# Reading an antibody interface on a PilZ domain-containing protein

The binder covers a mostly helical surface of a bacterial PilZ domain-containing protein, where exposed nonpolar side chains lie among glutamates, beside a loop glutamine. The binder is an antibody Fv with a heavy chain (HC) and a light chain (LC). Every structure and binding outcome here comes from computation rather than experiment.

Target: MLKLQYTENGLFMERVSGSVETMVAQRTALVLRAGRSLHLQLGRASFLLPADMPTLAELEVLIWMEQSSQITICLVDLDTVEVSVAGIWVTEQVDAEDGIFLATTPIAIEALIEQLWQQAQKAISSTA

Starting design: VH: EVQLVQSGAEVKKPGESLKISCKGSGYKERIVLIGWVRQMPGKGLEWMGIILVSLSLTRYSPSFQGQVTISADKSISTAYLQWSSLKASDTAMYYCARQDINQRALDFWGQGTLVTVSS VL: DIQMTQSPSSLSASVGDRVTITCRASQSVNKYLNWYQQKPGKAPKLLIYAASNLQSGVPSRFSGSGSGTDFTLTISSLQPEDFATYYCQQSNTPPFTFGQGTKVEVK

Predicted starting complex, target first:
Amino acid sequence: MLKLQYTENGLFMERVSGSVETMVAQRTALVLRAGRSLHLQLGRASFLLPADMPTLAELEVLIWMEQSSQITICLVDLDTVEVSVAGIWVTEQVDAEDGIFLATTPIAIEALIEQLWQQAQKAISSTA
Amino acid sequence: EVQLVQSGAEVKKPGESLKISCKGSGYKERIVLIGWVRQMPGKGLEWMGIILVSLSLTRYSPSFQGQVTISADKSISTAYLQWSSLKASDTAMYYCARQDINQRALDFWGQGTLVTVSS
Amino acid sequence: DIQMTQSPSSLSASVGDRVTITCRASQSVNKYLNWYQQKPGKAPKLLIYAASNLQSGVPSRFSGSGSGTDFTLTISSLQPEDFATYYCQQSNTPPFTFGQGTKVEVK
């Protein structure tokens, strides 16, 4: 699955092995040892990509082939698209600023989304 | 213009393996989708599956899942259809065709590969 | 899986006749319905894509209509080269299934 972590320093994205249930159970054990609790909510997470990325067209094709409503791509301006994914928000409190999101997407689409995100982040670093 | 050239006819015995090819040329688009279609003697067209060549990602018809393998080598613009163990019921004409993304249709077809499996 | 049913399975017609072939999907395919022509010993050829769009190089006597579940291919005036088998195919939802075919025969 894809794990998205929204922080004050930006979005961190990685592919993780295992199930949503396993990941939640492991995190619950850690949080409870620290005297805290978890909040789970079905929802969506989104992020921005450059509209001209080479492999974005492959993502659109895969979404079509899967007939997936779990992933959408919307043009937000001439140069930018918003990618939205379905999954589960995992936070330690209702108003937590540091949330984790666990996406529930097909494995092929996960790999491509992570690749696109990494490519977008690398391009920003190169122009800096 | 897009052209798809398939490998030649095959005569096989049950239990033998086989890999047939579909070589494409003249693509204007970077994204290439190749579908495979079976036509048994005197019968209609059956959609077998599709491959996104650049990523080697496949989607099979449930009727063919586990029965065949669709693969590609993008360095030589070639898609493949293969069997690990042929059956007499695999006797058919096999077509490859390019799926156009915008039209959502099979707009260029190979000439077909006749596979005959006789016991 | 979406099943595609063509009607009729075969028909006999004369040159100059108006020919109509129907295709019914078991559930909505929006407008993503294609028509192909196949002559004996030849690969299929795309005629119509997205229900009503004529493929480049296809004569204007061919037309398509419909959306959702019910689609029609029409040949306004049958020509000698139009005696063939015609297939519909949905391309909305994998697997991209074909209809069983309609054979258009002389007479």
């Amino acid at each position: 699955m894809l794990k998205l972590q929204y922080t004050e320093n930006g979005l961190f994205m990685e592919r993780v092995s295992g199930s949503v249930e396993t990941m939640v159970a492991q995190r619950t054990a850690l949080v409870l040892r620290a005297g805290r609790s978890l909040h789970l909510q079905l929802g969506r997470a989104s992020f921005l990509l450059p509209a001209d990325m080479p492999t974005l067209a492959e993502l659109e094709v895969l979404i079509w082939m899967e007939q997936s409503s779990q992933i959408t791509i919307c043009l937000v301006d001439l140069d930018t698209v918003e990618v939205s994914v379905a999954g589960i928000w995992v936070t330690e409190q209702v108003d937590a600023e540091d949330g984790i999101f666990l996406a529930t997407t097909p494995i092929a689409i996960e790999a491509l989304i992570e690749q696109l995100w990494q490519q977008a982040q690398k391009a920003i670093s190169s122009t800096a | 213009e897009v052209q798809l050239v398939q490998s030649g006819a095959e005569v096989k015995k049950p239990g033998e393996s086989l890999k047939i090819s579909c070589k494409g040329s003249g693509y204007k688009e970077r994204i290439v989708l190749i579908g495979w279609v079976r036509q048994m003697p005197g019968k209609g067209l059956e959609w077998m599956g599709i491959i996104l060549v650049s990523l080697s990602l496949t989607r099979y018809s449930p009727s063919f899942q586990g029965q065949v393998t669709i693969s590609a080598d993008k360095s030589i613009s070639t898609a493949y259809l293969q069997w690990s163990s042929l059956k007499a019921s695999d006797t058919a004409m096999y077509y490859c065709a390019r799926q156009d993304i915008n039209q959502r249709a099979l707009d260029f077809w190979g000439q077909g590969t006749l596979v005959t499996v006789s016991s | 899986d979406i099943q595609m049913t063509q009607s009729p399975s075969s028909l006999s017609a004369s040159v100059g006749d108006r020919v109509t072939i129907t295709c019914r999907a078991s559930q909505s395919v929006n407008k993503y319905l294609n028509w192909y022509q196949q002559k004996p010993g030849k690969a299929p050829k795309l005629l119509i894509y997205a229900a009503s769009n004529l493929q480049s190089g296809v004569p204007s006597r061919f037309s398509g209509s419909g959306s959702g579940t019910d689609f029609t291919l029409t040949i306004s005036s049958l020509q000698p080269e139009d005696f063939a088998t015609y297939y519909c195919q949905q391309s909305n939802t994998p697997p991209f299934t074909f209809g069983q075919g309609t054979k258009v025969e002389v007479k």

Numbering runs sequentially along each chain. Binder residues are marked HC or LC, and unmarked residues belong to the target. Each design is made from, and compared with, the reference: the best design so far, initially the starting one.

## Design 1: HC R30K and HC R59A

HC R30, in CDR-H1, rests against P54, hydrogen-bonds to its backbone and forms a salt bridge with E58. HC R59, in CDR-H2, forms a salt bridge with E66. Does swapping them for lysine and alanine cost predicted affinity?

Result: Yes, predicted affinity is lost.

No reliable binding pose emerges. Lysine keeps the charge but has fewer hydrogen-bond donors than arginine, and alanine cannot form a salt bridge. Either swap could be responsible.

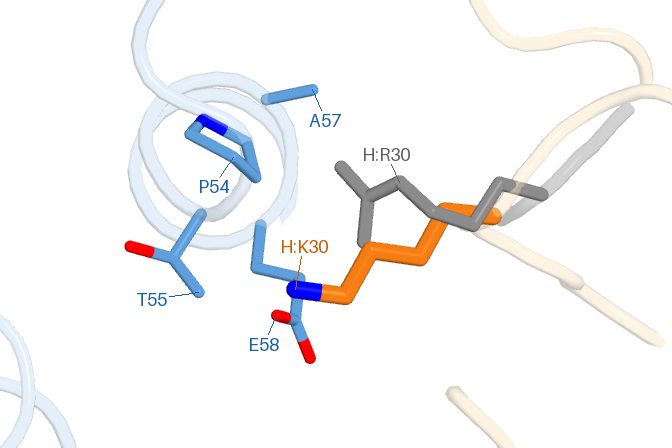
HC R30K near target P54, T55, A57 and E58, with the old side chain gray, the new one orange and target residues blue. Throughout, dashed lines are the polar contacts of just the one model drawn; the text goes by what most predictions agree on, which may be fewer bonds.

## Design 2: LC S91R

LC S91, in CDR-L3, only grazes W64. Could an arginine here weaken the predicted interaction?

Result: Yes, it likely weakens it.

The complex cannot be modelled with confidence. A long, charged side chain may be hard to accommodate so close to the tryptophan.

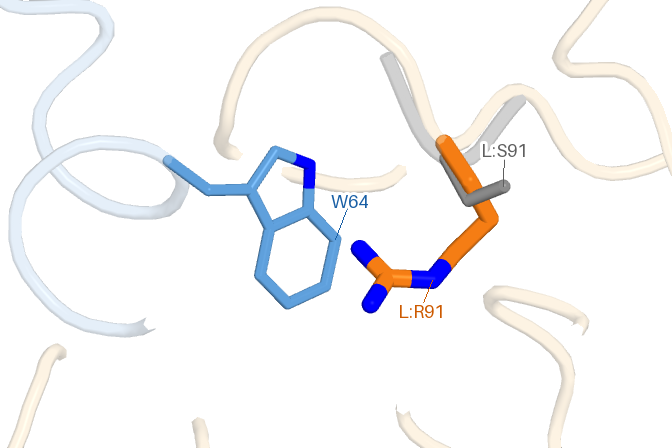
LC S91R near target W64, with the variant overlaid on the reference pose.

## Design 3: LC F96K

LC F96, also in CDR-L3, lies against W64. How does a lysine variant fare against the reference?

Result: It is predicted to fare worse.

The binder's placement becomes uncertain. Lysine probably puts a charge where the indole ring of W64 favors a nonpolar neighbor.

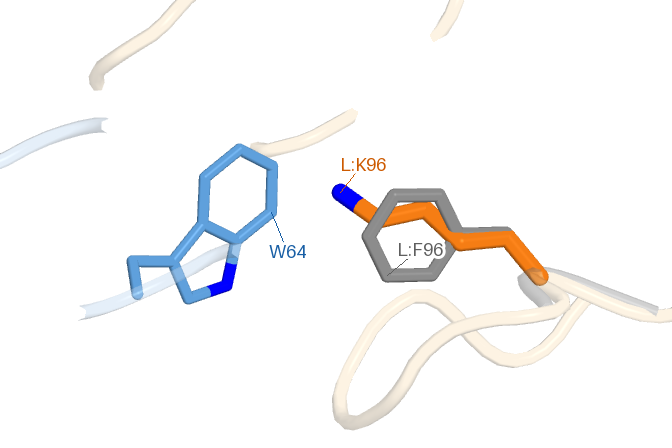
LC F96K beside target W64, with the variant overlaid on the reference pose.

## Design 4: HC L55I and HC R104S

HC L55, in CDR-H2, touches E58 and L112, while HC R104, in CDR-H3, leans on W64. Gain, loss or no change from isoleucine and serine at these positions?

Result: A predicted loss.

No dependable pose is found. Serine lacks arginine's reach toward the ring, and isoleucine branches differently from leucine, but this design cannot separate the two effects.

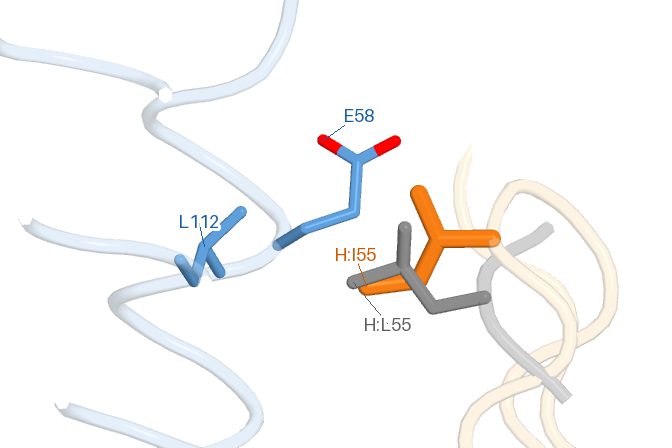
HC L55I near target E58 and L112.

## Design 5: LC T93Q

LC T93, in CDR-L3, sits against the loop residue Q67. How would glutamine change the interaction?

Result: It is predicted to strengthen it, and this design becomes the reference.

LC Q93 keeps the contact and adds a hydrogen bond to Q67, plausibly because its longer side chain brings an amide within reach. The gain comes even though HC L55 leaves L112 and LC N92 loses its backbone hydrogen bond to Q67.

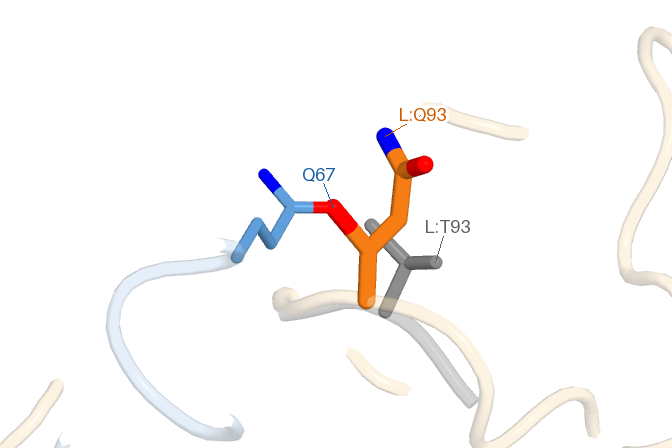
LC T93Q beside target Q67.

## Design 6: HC L57H

HC L57, in CDR-H2, makes nonpolar contact with L62 and A108. Does histidine here make for a weaker binder?

Result: Not weaker; it is predicted to be far stronger, and it takes over as the reference.

HC H57 keeps both contacts, adds M65 and hydrogen-bonds to E66. Elsewhere, HC L55 gains L62, and LC S91 gives up a backbone hydrogen bond to W64. Histidine seems suited to this boundary between nonpolar and acidic surface, since its ring can both pack and donate a hydrogen bond.

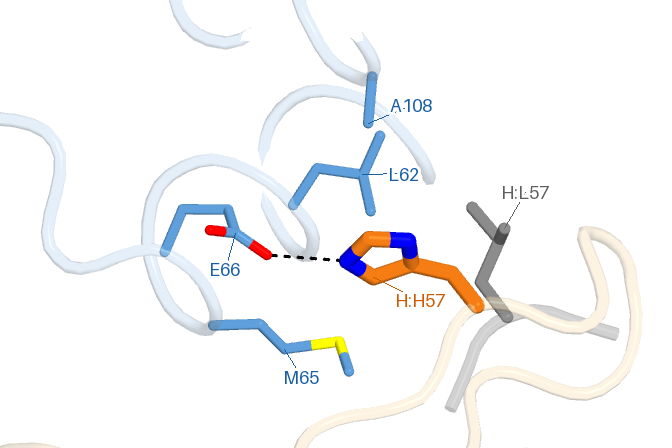
HC L57H among target L62, M65, E66 and A108.

## Design 7: HC A105G and LC F96V

HC A105, in CDR-H3, has no stable contact with the target, and LC F96 lies against W64. Does the variant with glycine and valine lose affinity?

Result: No, it gains predicted affinity, and both swaps pass into the new reference.

HC G105 makes no lasting contact either, while LC V96 still meets W64. HC I50 now reaches W64 too, LC S91 regains its backbone hydrogen bond to that residue, and HC R59 hydrogen-bonds to Q67. Smaller side chains may let the loops settle around the tryptophan, though neither swap can be credited alone. Unlike the earlier lysine, valine keeps LC position 96 nonpolar.

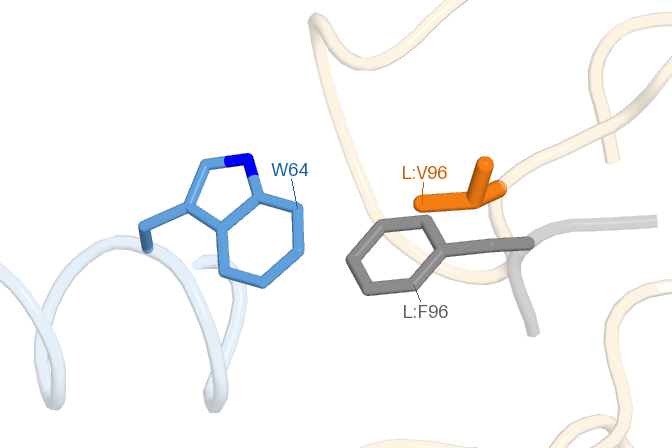
LC F96V beside target W64.

## Design 8: HC I31V

HC I31, in CDR-H1, rests on A57 and E58. Could shortening it to valine weaken the interaction?

Result: Unlikely; predicted binding stays similar, and the reference is kept.

HC V31 touches the same residues, so isoleucine's extra carbon appears to add little.

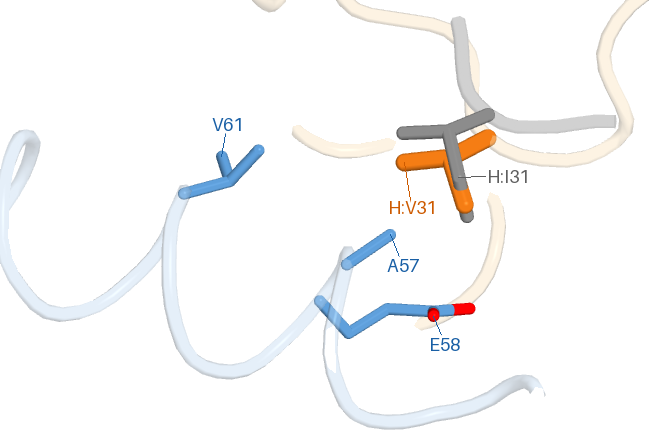
HC I31V near target A57, E58 and V61.

## Design 9: HC H57M

In the current reference, HC H57 contacts L62 and M65 and hydrogen-bonds to E66. How does methionine compare?

Result: It fares worse in the prediction, so histidine stays.

HC M57 touches L62 and A108, as the original leucine did, but neither M65 nor E66. HC L52 also loses M65. Both purely nonpolar residues trail histidine, which suggests that its ring shape, its bond to E66, or both are valuable.

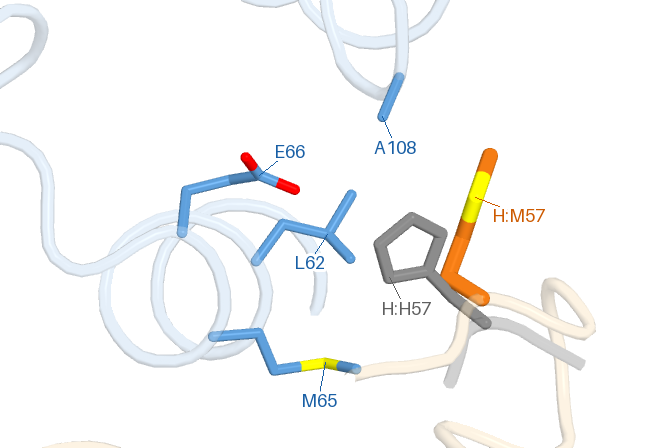
HC H57M among target L62, M65, E66 and A108.

## Design 10: HC L33V and HC L52V

HC L33, in CDR-H1, touches V61. HC L52, in CDR-H2, spans E58, V61, L62 and M65. Gain, loss or no change from valine at both?

Result: A large predicted loss.

HC V33 still reaches V61, but HC V52 retains only M65. The shorter side chain probably leaves the middle of the helix poorly covered. The contacts point toward HC L52V, although it is not tested alone.

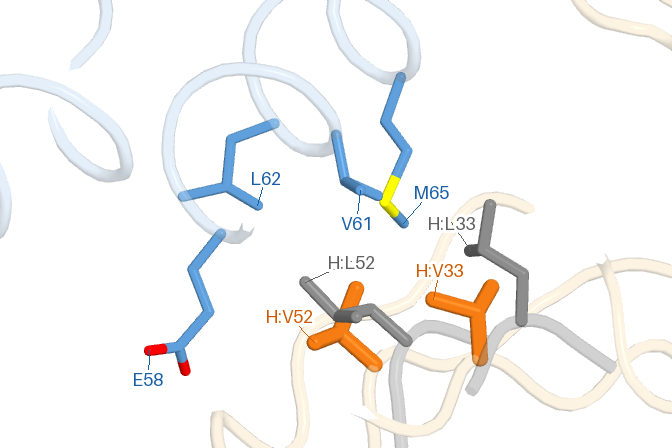
HC L52V and HC L33V near target E58, V61, L62 and M65.

## Design 11: HC I51V

HC I51, in CDR-H2, just brushes M65. How would valine change the interaction?

Result: It is not expected to change it appreciably, and the reference stands.

HC V51 has no consistent target contact. The original contact was marginal, so there was presumably little to lose.

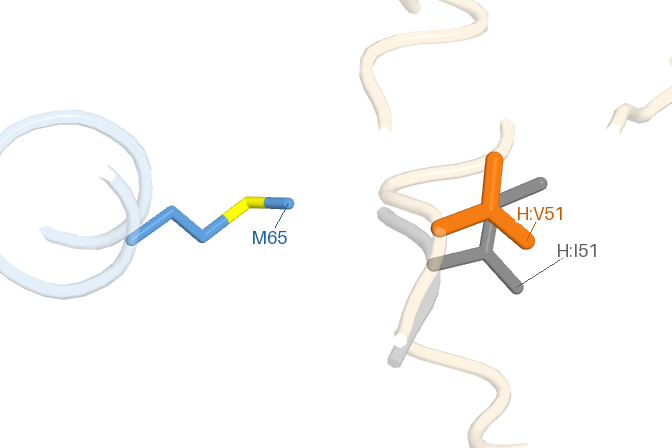
HC I51V near target M65.

## Design 12: HC I50L and LC V96L

HC I50, in CDR-H2, and LC V96 both adjoin W64. Does leucine at both positions make a weaker binder?

Result: Not weaker, just about equivalent in the prediction, so neither swap is kept.

Both leucines touch W64, and HC L50 adds M65. However, the hydrogen bonds from HC R59 to Q67 and from the LC S91 backbone to W64 disappear. Added packing may offset the lost polar contacts.

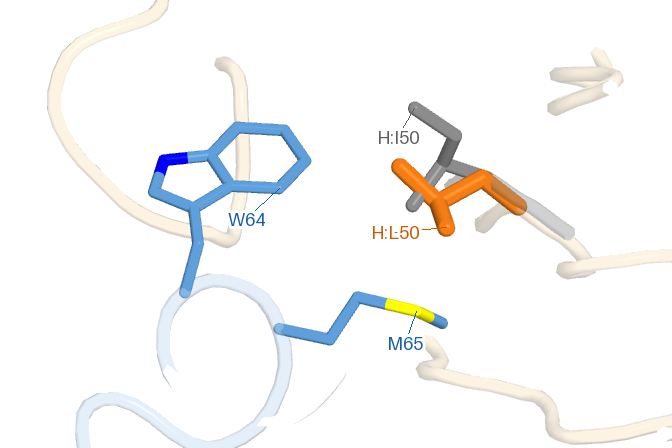
HC I50L near target W64 and M65.

## Design 13: LC P94Y

LC P94, in CDR-L3, nestles against W64, M65 and Q67, and its backbone hydrogen-bonds to Q67. Does the tyrosine variant lose affinity?

Result: Yes, it loses a great deal of predicted affinity.

LC Y94 keeps only a packing contact with Q67, and HC I50 loses W64. HC R59 trades its hydrogen bond to Q67 for packing and a salt bridge with E66, which does not rescue the design. Proline's compact, rigid ring likely shapes the loop in a way that bulky tyrosine cannot.

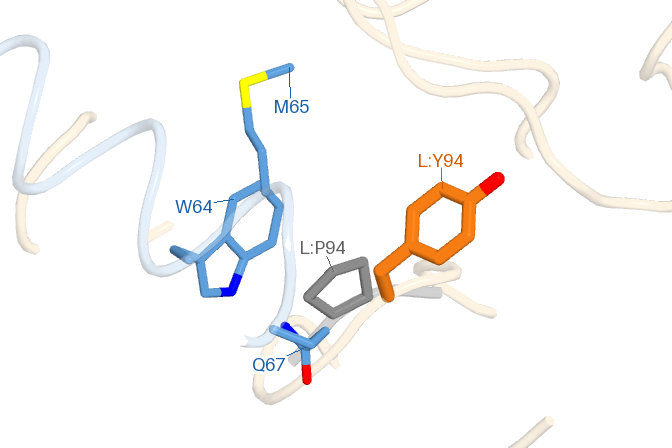
LC P94Y near target W64, M65 and Q67.

## Design 14: HC L55I

HC L55 now lies against E58 and L62. Could isoleucine, as the only swap, weaken the interaction?

Result: Unlikely; modelled binding stays about the same, and the reference is unchanged.

HC I55 loses E58 but keeps L62, apparently enough here. This casts suspicion on HC R104S in design 4, although the surrounding interface has changed since then.

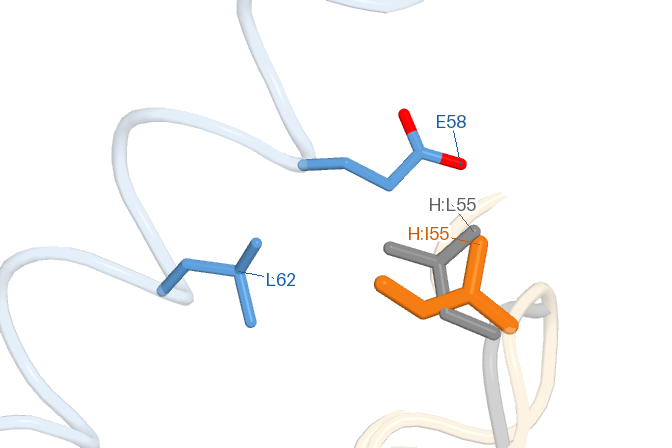
HC L55I beside target E58 and L62.

## What this target wants from a binder

The best overall is design 7, which carries HC L57H, HC A105G, LC T93Q and LC F96V. Its interface is modelled with confidence, and its predicted binding is far better than that of the starting design.

Final design: VH: EVQLVQSGAEVKKPGESLKISCKGSGYKERIVLIGWVRQMPGKGLEWMGIILVSLSHTRYSPSFQGQVTISADKSISTAYLQWSSLKASDTAMYYCARQDINQRGLDFWGQGTLVTVSS VL: DIQMTQSPSSLSASVGDRVTITCRASQSVNKYLNWYQQKPGKAPKLLIYAASNLQSGVPSRFSGSGSGTDFTLTISSLQPEDFATYYCQQSNQPPVTFGQGTKVEVK

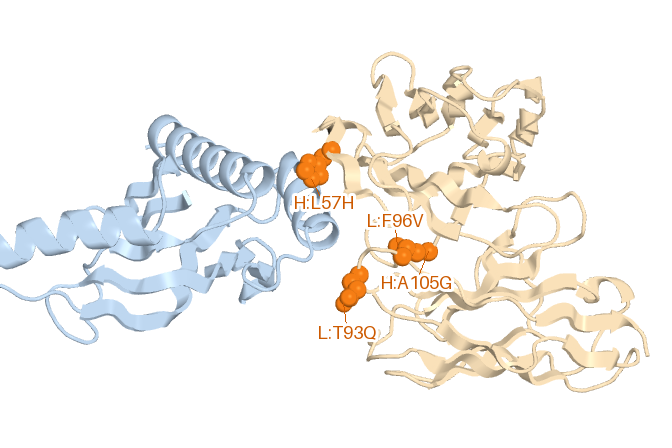
The whole final complex, with the target pale blue, the binder pale orange and side chains that differ from the start as orange spheres.

The predictions favor nonpolar coverage of V61, L62 and M65, with leucine retained at HC positions 33 and 52. Where that patch meets E66, they prefer HC H57, which can both pack and hydrogen-bond, over leucine or methionine. Around W64, they favor aliphatic side chains at HC 50 and LC 96, a small residue at LC 91 and proline at LC 94. Beside Q67, LC Q93 is preferred to threonine, although its hydrogen bond does not persist in the final model.

HC R30 at E58, HC R59 at M65 and Q67, and HC R104 at W64 are best kept, though each was only replaced alongside another swap. HC positions 31, 51 and 55 tolerate the conservative swaps tried, without predicted gain. The predictions argue against new positive charges at LC 91 or 96, a bulky ring at LC 94, and shortening HC L33 and HC L52 together.